Engineer: The target is the isochorismatase-like domain-containing protein from Pseudomonas fluorescens.

Target sequence: MHQALPIIDIQPSFTPPQWLIDGTRTLIGTLPSAATVERHDESKTPFQKQLGWHPAPDDDSLIQADRIFIKHGYAPSPQTIEFLQSLKVERVLVCGLQTDTCCLAAGFALFGRREQRQPYPHCAAH

Starting minibinder sequence: QRIVEVDLVFAFKGKDIAVYARITLEDGRFVVRLAVRDKRKRRRVLDRIRSRVEFLKDEFDDADLDSVRFELVDA

Folding the sequences together gives this model.
Amino acid sequence: MHQALPIIDIQPSFTPPQWLIDGTRTLIGTLPSAATVERHDESKTPFQKQLGWHPAPDDDSLIQADRIFIKHGYAPSPQTIEFLQSLKVERVLVCGLQTDTCCLAAGFALFGRREQRQPYPHCAAH
Amino acid sequence: QRIVEVDLVFAFKGKDIAVYARITLEDGRFVVRLAVRDKRKRRRVLDRIRSRVEFLKDEFDDADLDSVRFELVDA
Repeated sequence: MHQALPIIDIQPSFTPPQWLIDGTRTLIGTLPSAATVERHDESKTPFQKQLGWHPAPDDDSLIQADRIFIKHGYAPSPQTIEFLQSLKVERVLVCGLQTDTCCLAAGFALFGRREQRQPYPHCAAH
Repeated sequence: QRIVEVDLVFAFKGKDIAVYARITLEDGRFVVRLAVRDKRKRRRVLDRIRSRVEFLKDEFDDADLDSVRFELVDA
């Protein structure tokens, strides 16, 4: 098997459904895994402004993955992406929350696109 | 080795809606193929995902996010 298991923000603040917790736990030990934990810092990730809600600043993972990475952003940290890419897999299975923010961001970041830093003109437009 | 395919099993906070996706990079653009188990909710889920892509623009190139293609598929 040549897959890895990134686990995105399965933590109490995200109130994950039990089927997701249970399903993810059955995969632990079968694939190399990394879990992210979003610990809230509004200055870094504007959850409250954009979503009207935020996770706890001291939240923890509900999944005992091989590695645990704290993050303050929709996308996983560079260290998380580095770990996953170091596994030399062609395919990954992402389990987590929320579909439209952190999970989608994790999916895109895994292709190595996150660190395109072109602040001009992108930043200037807003 | 480079990642060429991302499969996703995901949920929304506080919702019991299972969403599945596959992301590939095709001709320089992201293609997100979505499956929602409850087909009555497929369009609403897609519309929500599309409306929130803008929150990711601080972390990704605008051109990459503006060119994302979303497709609804059967589960």

Analyst: All structures and effects here are model predictions, untested by experiment.

Engineer: What do the binder replacements Ile3→Asn and Gly28→Tyr do?

Analyst: Both are in loops. Ile3 rests against target Val89, Val92 and Leu110, while Gly28 grazes target Arg113. The pair is predicted to destabilize the complex strongly, so the start remains the parent sequence. Tyr28 reaches target Gln118 and Tyr120, but Asn3 finds no steady partner, and binder Val4 loses its backbone hydrogen bond to target Glu90. A polar amide probably suits that hydrophobic patch poorly.

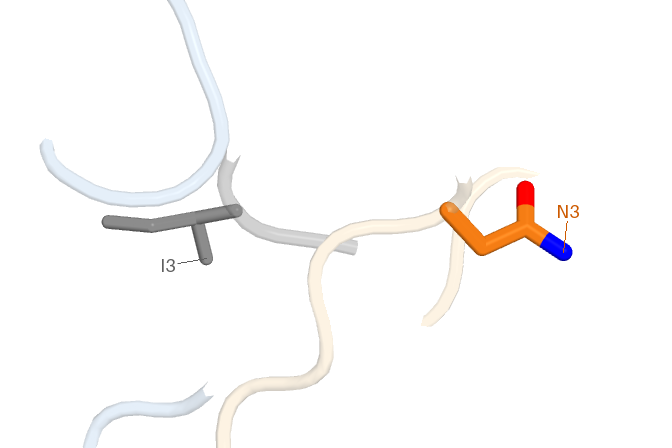
Ile3→Asn, with the old binder overlaid on the new pose, the old side chain gray and the new orange; target residues, otherwise blue, are too distant to appear. Dashes in these pictures mark polar contacts in a single prediction; the text counts only contacts that most of the models share.

Engineer: What about Phe55→Trp and Phe60→Leu in the helix?

Analyst: Phe55 touches target Gln50 and Leu51, and Phe60 touches target Ala75, Ala105, Phe108, Ala109 and Arg114. This design is predicted to stabilize the complex and becomes the parent sequence. Trp55 lies against target Gln50 and Tyr74, Leu60 makes only light contact, and binder Val53 gains target Phe108. The broader ring may suit Tyr74 while the smaller leucine lets the helix settle, though neither can be credited alone.

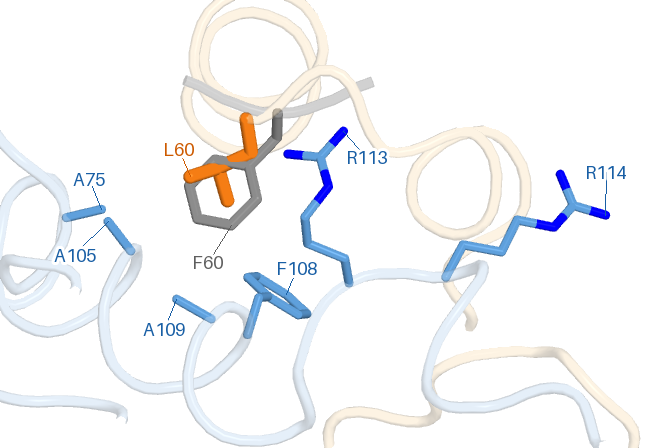
Phe60→Leu beside target Ala75, Ala105, Phe108, Ala109 and Arg114.

Engineer: How do Phe12→Asn and Lys15→Glu fare?

Analyst: In the loop after the first strand, Phe12 contacts target Thr99 and Asp100, and Lys15 brushes target Pro17. The replacements are predicted to destabilize the complex and are dropped. Asn12 hydrogen-bonds to Thr99 but leaves Asp100, Glu15 stays peripheral, and binder Gly14 loses a backbone bond to target Thr15. The new polar bonds may not repay the loss of the ring's surface.

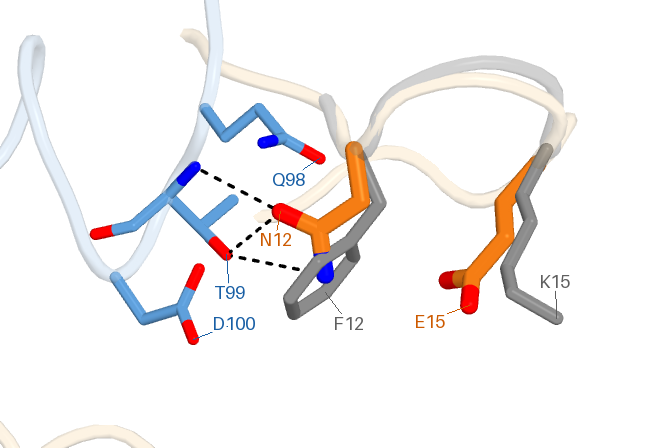
Phe12→Asn and Lys15→Glu with target Gln98, Thr99 and Asp100.

Engineer: And Arg48→His with Trp55→Thr?

Analyst: From the helix, Arg48 forms a salt bridge with target Asp100, and Trp55 covers target Gln50 and Tyr74. Strong destabilization of the complex is predicted, so the parent sequence stands. His48 hydrogen-bonds to Asp100, Thr55 has no lasting contact, and binder Ala11 loses its bonds to target Thr99. Mostly neutral histidine is probably a weaker partner for aspartate, and threonine seems too short to replace the ring.

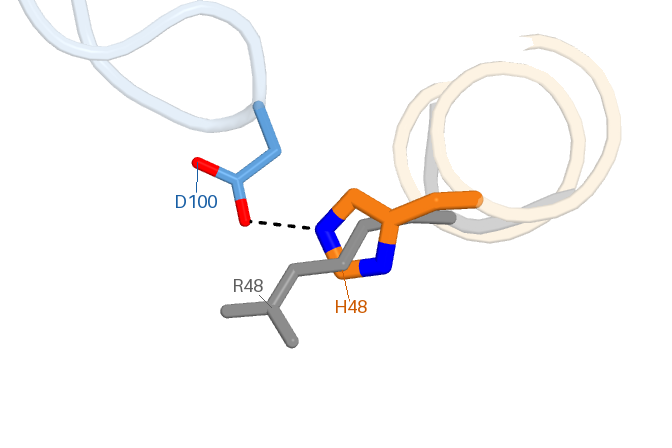
Arg48→His next to target Asp100.

Engineer: What happens with Val9→Leu and Phe10→His in the first strand?

Analyst: Val9 touches target Trp19 and pairs its backbone with target Val94 and Gly96. Phe10 meets target Thr99 and Cys103. The design is predicted to destabilize the complex greatly and is set aside. Those contacts survive, and His10 adds a hydrogen bond to Thr99, but binder Ala11 loses target Leu97 and binder Gly14 a bond to target Thr15. The loop may be displaced, though the contacts hardly explain so large an effect.

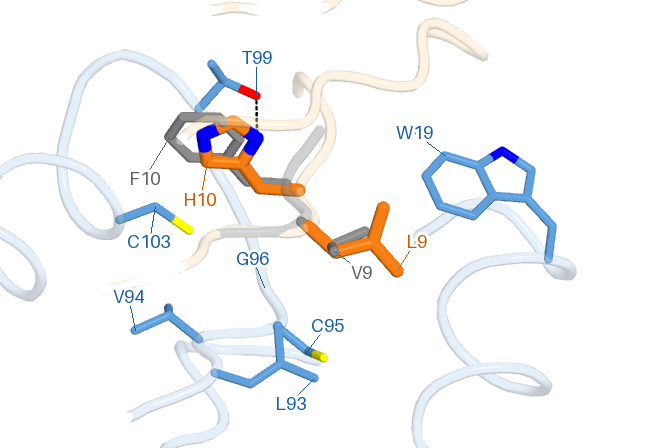
Val9→Leu and Phe10→His among target Trp19, Val94, Gly96, Thr99 and Cys103.

Engineer: What comes of Asp7→Tyr and Ala11→Ser?

Analyst: Strand residue Asp7 pairs with the backbone of target Val92 and Val94. Loop residue Ala11 nestles among target Pro17, Trp19 and Leu97, with backbone bonds to target Gly96 and Thr99. Together the replacements are predicted to destabilize the complex severely, and neither is kept. The pose shifts, Tyr7 loses the strand pairing, and Ser11 holds no steady contact. Alanine's nonpolar niche may not accept a hydroxyl, although tyrosine could also contribute.

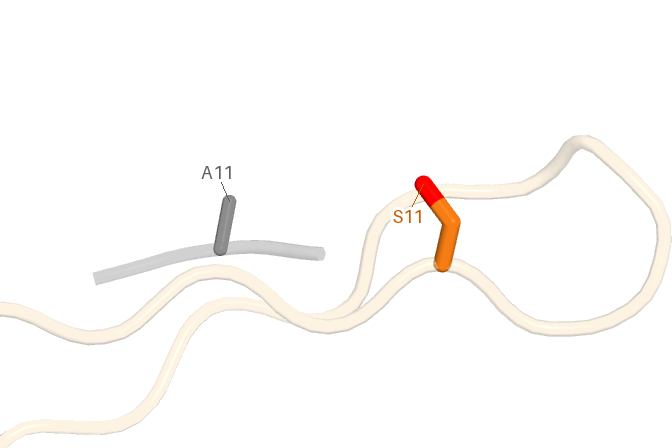
Ala11→Ser, with the old binder overlaid on the new pose and no target residue near enough to draw.

Engineer: Suppose Ala11→Ser comes with Asp64→Trp instead?

Analyst: Ala11 starts in the same niche, and loop residue Asp64 forms a salt bridge with target Arg117. This too is predicted to destabilize the complex strongly and is discarded. Ser11 keeps only a backbone bond to target Thr99, while Trp64 leans on Arg117 without the charge pairing. Both serine designs lose the nonpolar contacts, which suggests a need for alanine without isolating it.

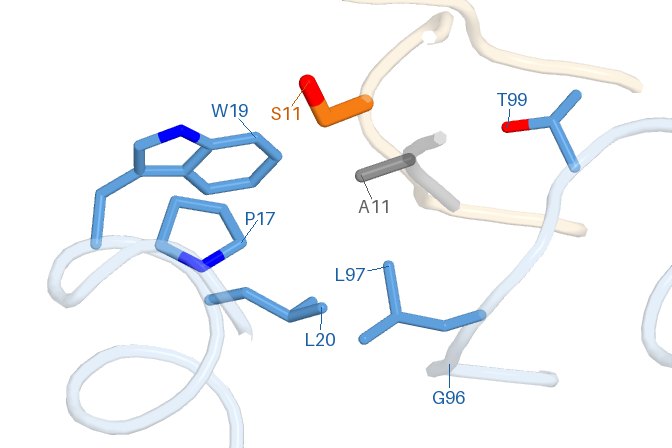
Ala11→Ser with target Pro17, Trp19, Gly96, Leu97 and Thr99.

Engineer: How about Ala18→Ile and Leu60→Trp?

Analyst: Loop residue Ala18 touches target Trp19, and helix residue Leu60 skims target Ala75, Ala105 and Phe108. The prediction is a greatly destabilized complex, leaving the parent sequence unchanged. Ile18 still meets Trp19, and Trp60 presses on target Ala105 and Tyr120, but binder Trp55 loses target Gln50. Added bulk at either position may push neighbours out of place.

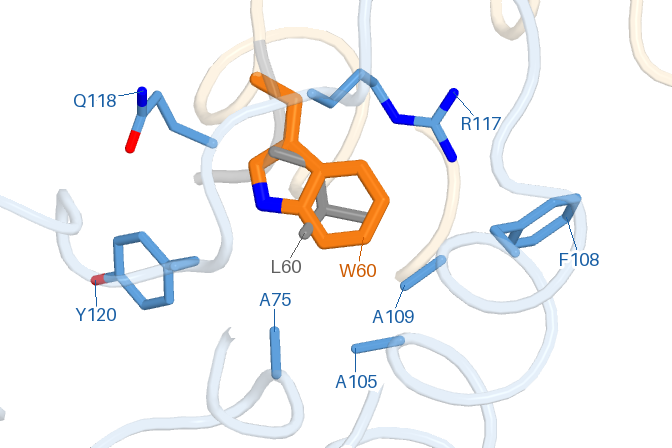
Leu60→Trp near target Ala75, Ala105, Phe108 and Tyr120.

Engineer: What do Arg2→Gly and Phe10→Ser give?

Analyst: Arg2, in the opening loop, only brushes target Val89, Glu90, Gln116 and Arg117. Phe10 sits against target Thr99 and Cys103. The pair is predicted to stabilize the complex, and both enter the parent sequence. Gly2 stays marginal, Ser10 hydrogen-bonds to Thr99, and binder Gly14 gains a backbone bond to target Phe14. Histidine also bonded to Thr99, so serine's small size may matter, though glycine's flexibility could share the credit.

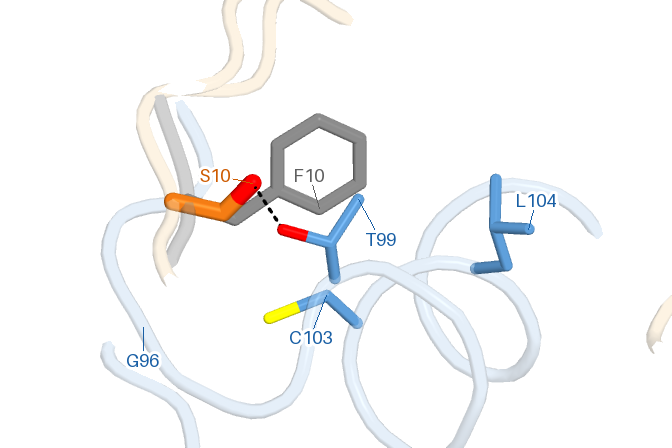
Phe10→Ser beside target Gly96, Thr99, Cys103 and Leu104.

Engineer: And Asp7→Asn with Leu8→Ile, along that strand?

Analyst: Besides its backbone pairing, Asp7 now has a salt bridge to target Arg91. Leu8 contacts target Val94 and Cys103. Predicted stability is about the same, and the parent sequence is retained. Asn7 loses the bridge but keeps the pairing, and Ile8 holds Val94 while binder Ser10 picks up Cys103. The backbone bonds at position 7 seem to matter more than the charge.

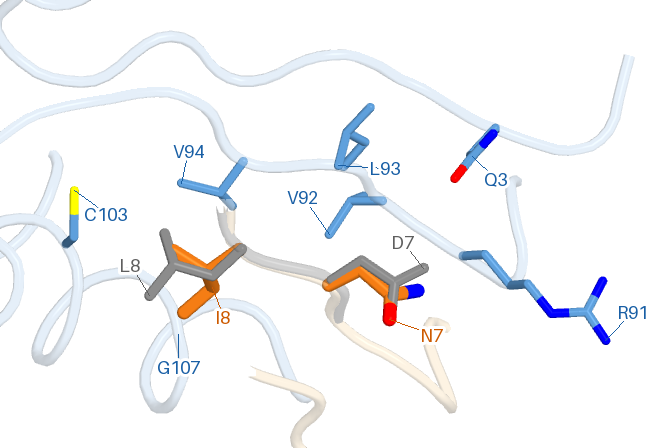
Asp7→Asn and Leu8→Ile with target Arg91, Val92, Val94 and Cys103.

Engineer: What is the effect of Ala18→Tyr and Asp62→Asn?

Analyst: Ala18 touches target Trp19. Asp62, in the loop after the helix, has a salt bridge to target Arg113 and a hydrogen bond to target Tyr120. This design is predicted to destabilize the complex and is not adopted. Tyr18 keeps Trp19, but binder Val9 loses it, and Asn62 merely grazes Arg113. Lost charge pairing and crowding around Trp19 are both plausible causes.

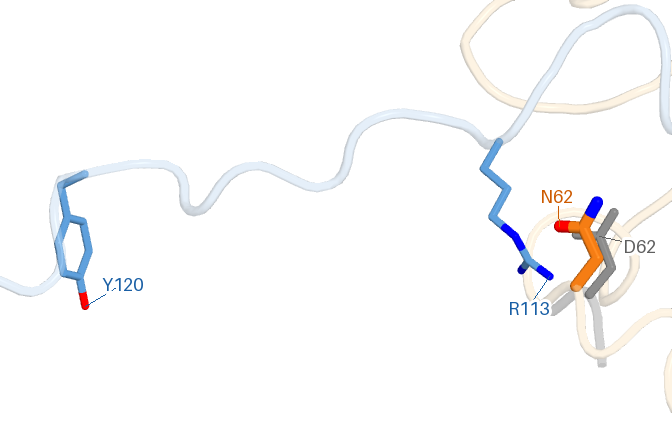
Asp62→Asn with target Arg113 and Tyr120.

Engineer: Where do the loop replacements Gly14→Val and Asp64→Tyr lead?

Analyst: Gly14 bonds to the backbone of target Phe14 and Thr15, and Asp64 now pairs with target Arg113. They are predicted to destabilize the complex sharply, so both are dropped. Val14 loses steady contact, and Tyr64 rests on Arg113 with no salt bridge. Glycine probably permits a backbone shape that branched valine resists, and an aromatic ring again fails to supply aspartate's charge.

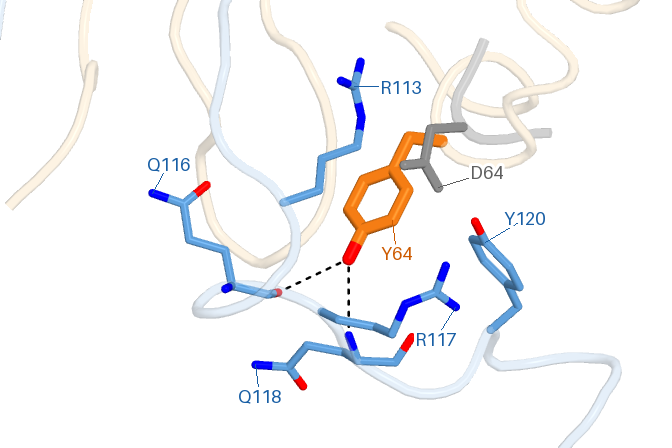
Asp64→Tyr near target Arg113, Arg117 and Tyr120.

Engineer: What about Ile3→Ala and Lys13→Glu?

Analyst: Ile3 covers target Val89, Glu90, Val92 and Leu110. Loop residue Lys13 lies along target Phe14, Trp53 and Gln98. A strongly destabilized complex is predicted, and the parent sequence stays. Ala3 makes only glancing contacts, and Glu13 retains just its backbone bond to Gln98. Alanine is probably too small for its patch, while glutamate lacks the long, positively charged chain that suits aromatic rings.

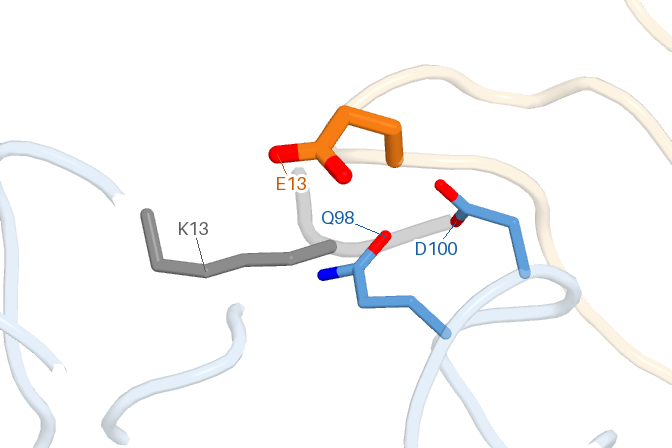
Lys13→Glu with target Gln98 and Asp100, the old binder overlaid on the new pose.

Engineer: And if Lys13→Glu is paired with Ile3→Lys?

Analyst: The old residues occupy the same hydrophobic and aromatic patches. This design is also predicted to destabilize the complex greatly and is discarded. Lys3 moves to target Phe111, binder Val4 loses target Glu90, and Glu13 again leaves the rings. Length apparently cannot substitute for isoleucine's nonpolar shape, but the shared glutamate could account for much of either result.

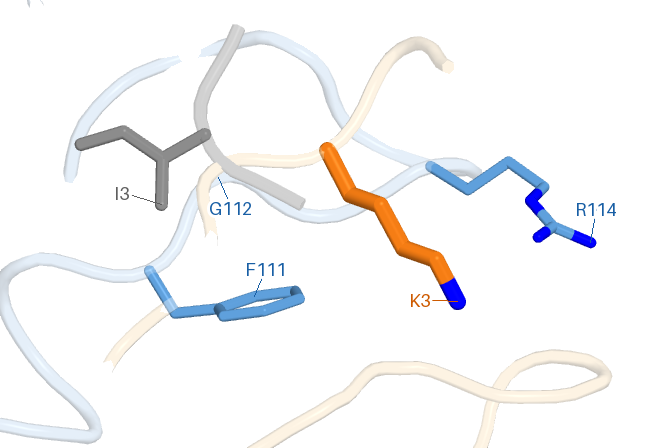
Ile3→Lys with target Phe111, Gly112 and Arg114, the old binder overlaid on the new pose.

Engineer: How do Ser10→Leu and Phe30→Met compare?

Analyst: Ser10 hydrogen-bonds to target Thr99, and Phe30, in the third strand, touches target Phe108, Phe111 and Arg113. The pair is predicted to destabilize the complex and is not carried forward. Met30 keeps the same partners, while Leu10 touches target Thr99 and Cys103 without the hydrogen bond. That fits a preference for a small polar residue at position 10, though losing the ring at 30 may also cost something.

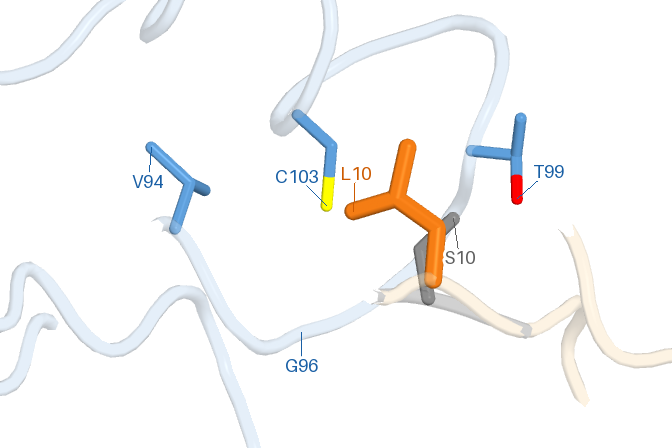
Ser10→Leu among target Val94, Gly96, Thr99 and Cys103.

Engineer: What follows from Lys13→Arg and Glu59→Gln?

Analyst: Lys13 lies against target Phe14, Trp53 and Gln98. Helix residue Glu59 hydrogen-bonds to target Gln50 and touches target Tyr74. The complex is predicted to be about as stable as before, so the parent sequence holds. Arg13 preserves lysine's contacts, and Gln59 keeps the hydrogen bond while leaving Tyr74. Either long cation seems to serve at 13, and the charge at 59 looks dispensable.

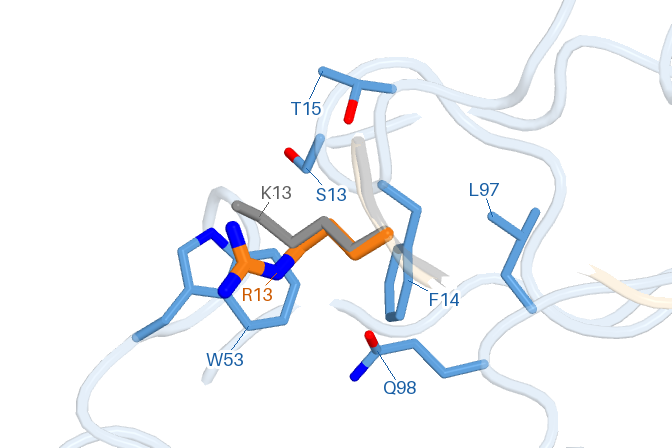
Lys13→Arg beside target Phe14, Trp53 and Gln98.

Engineer: And Glu5→Pro with Lys13→Phe?

Analyst: Glu5, in the first strand, has backbone bonds to target Glu90 and Val92 and a salt bridge to target Arg91. Lys13 has the contacts just described. These replacements are predicted to destabilize the complex severely and are rejected. Pro5 loses those bonds, and Phe13 touches only target Gln98. Proline has no backbone amide hydrogen to donate, which probably frays the strand pairing.

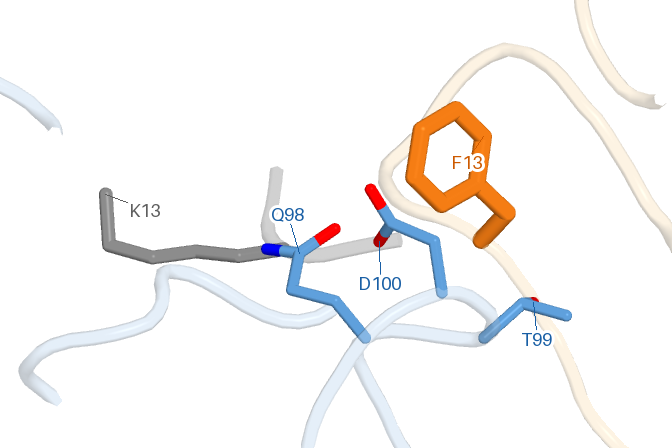
Lys13→Phe with target Gln98, Thr99 and Asp100, the old binder overlaid on the new pose.

Engineer: What do Asp7→His and Val53→Tyr change?

Analyst: Asp7 pairs with target Val92 and Val94, touches target Leu93 and bridges to target Arg91. Helix residue Val53 meets target Phe108. Essentially no change in stability is predicted, and the parent sequence remains. His7 keeps only the backbone pairing, while Tyr53 stays on Phe108. Position 7 again appears tolerant as long as that pairing survives.

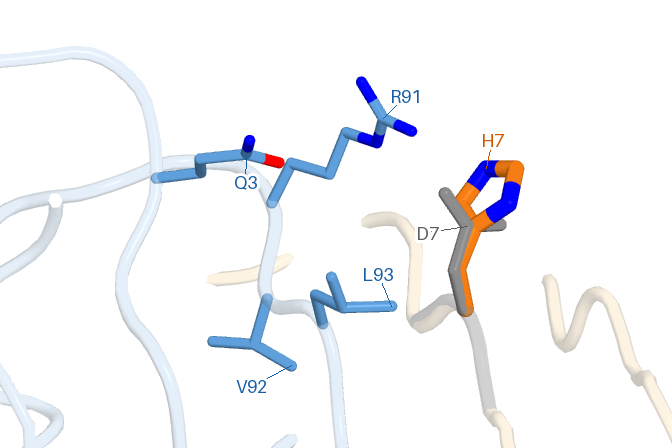
Asp7→His near target Gln3, Arg91, Val92 and Leu93.

Engineer: Which design is best overall?

Analyst: The one carrying Arg2→Gly, Phe10→Ser, Phe55→Trp and Phe60→Leu, which together are predicted to stabilize the complex greatly relative to the start.

Final sequence: QGIVEVDLVSAFKGKDIAVYARITLEDGRFVVRLAVRDKRKRRRVLDRIRSRVEWLKDELDDADLDSVRFELVDA

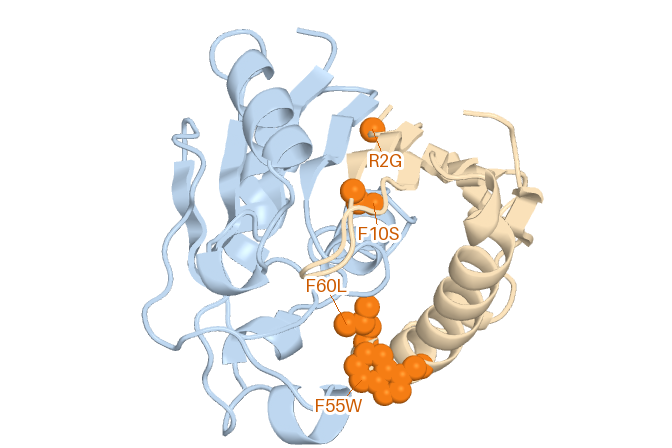
The whole final complex, with the target pale blue, the binder pale orange and side chains that differ from the start as orange spheres.

Engineer: What does this target want from a binder?

Analyst: Because replacements came in pairs, single-position preferences are inferences. The predictions favor a binder strand whose backbone at positions 5, 7 and 9 pairs with target Glu90, Val92, Val94 and Gly96, preceded by a branched hydrophobic residue at 3. They then favor a small polar residue at 10, alanine at 11, phenylalanine at 12, lysine or arginine at 13 against target Phe14 and Trp53, glycine at 14 and a small residue at 18.

On the binder's helix, they favor arginine at 48 for target Asp100, a broad aromatic at 55 for target Gln50 and Tyr74, and a medium nonpolar side chain at 60. Binder Ile23, Leu25 and Phe30 cover the hydrophobic surface around target Phe108 and Phe111, while aspartates at 62 and 64 complement target Arg113.

The predictions argue against proline in the pairing strand, small or polar residues at 3, glutamate or phenylalanine at 13, extra bulk at 11, 14, 18 or 60, and removing the charges at 48, 62 or 64. Binder positions 7, 8, 53 and 59 appear to allow some variation, provided the strand pairing holds.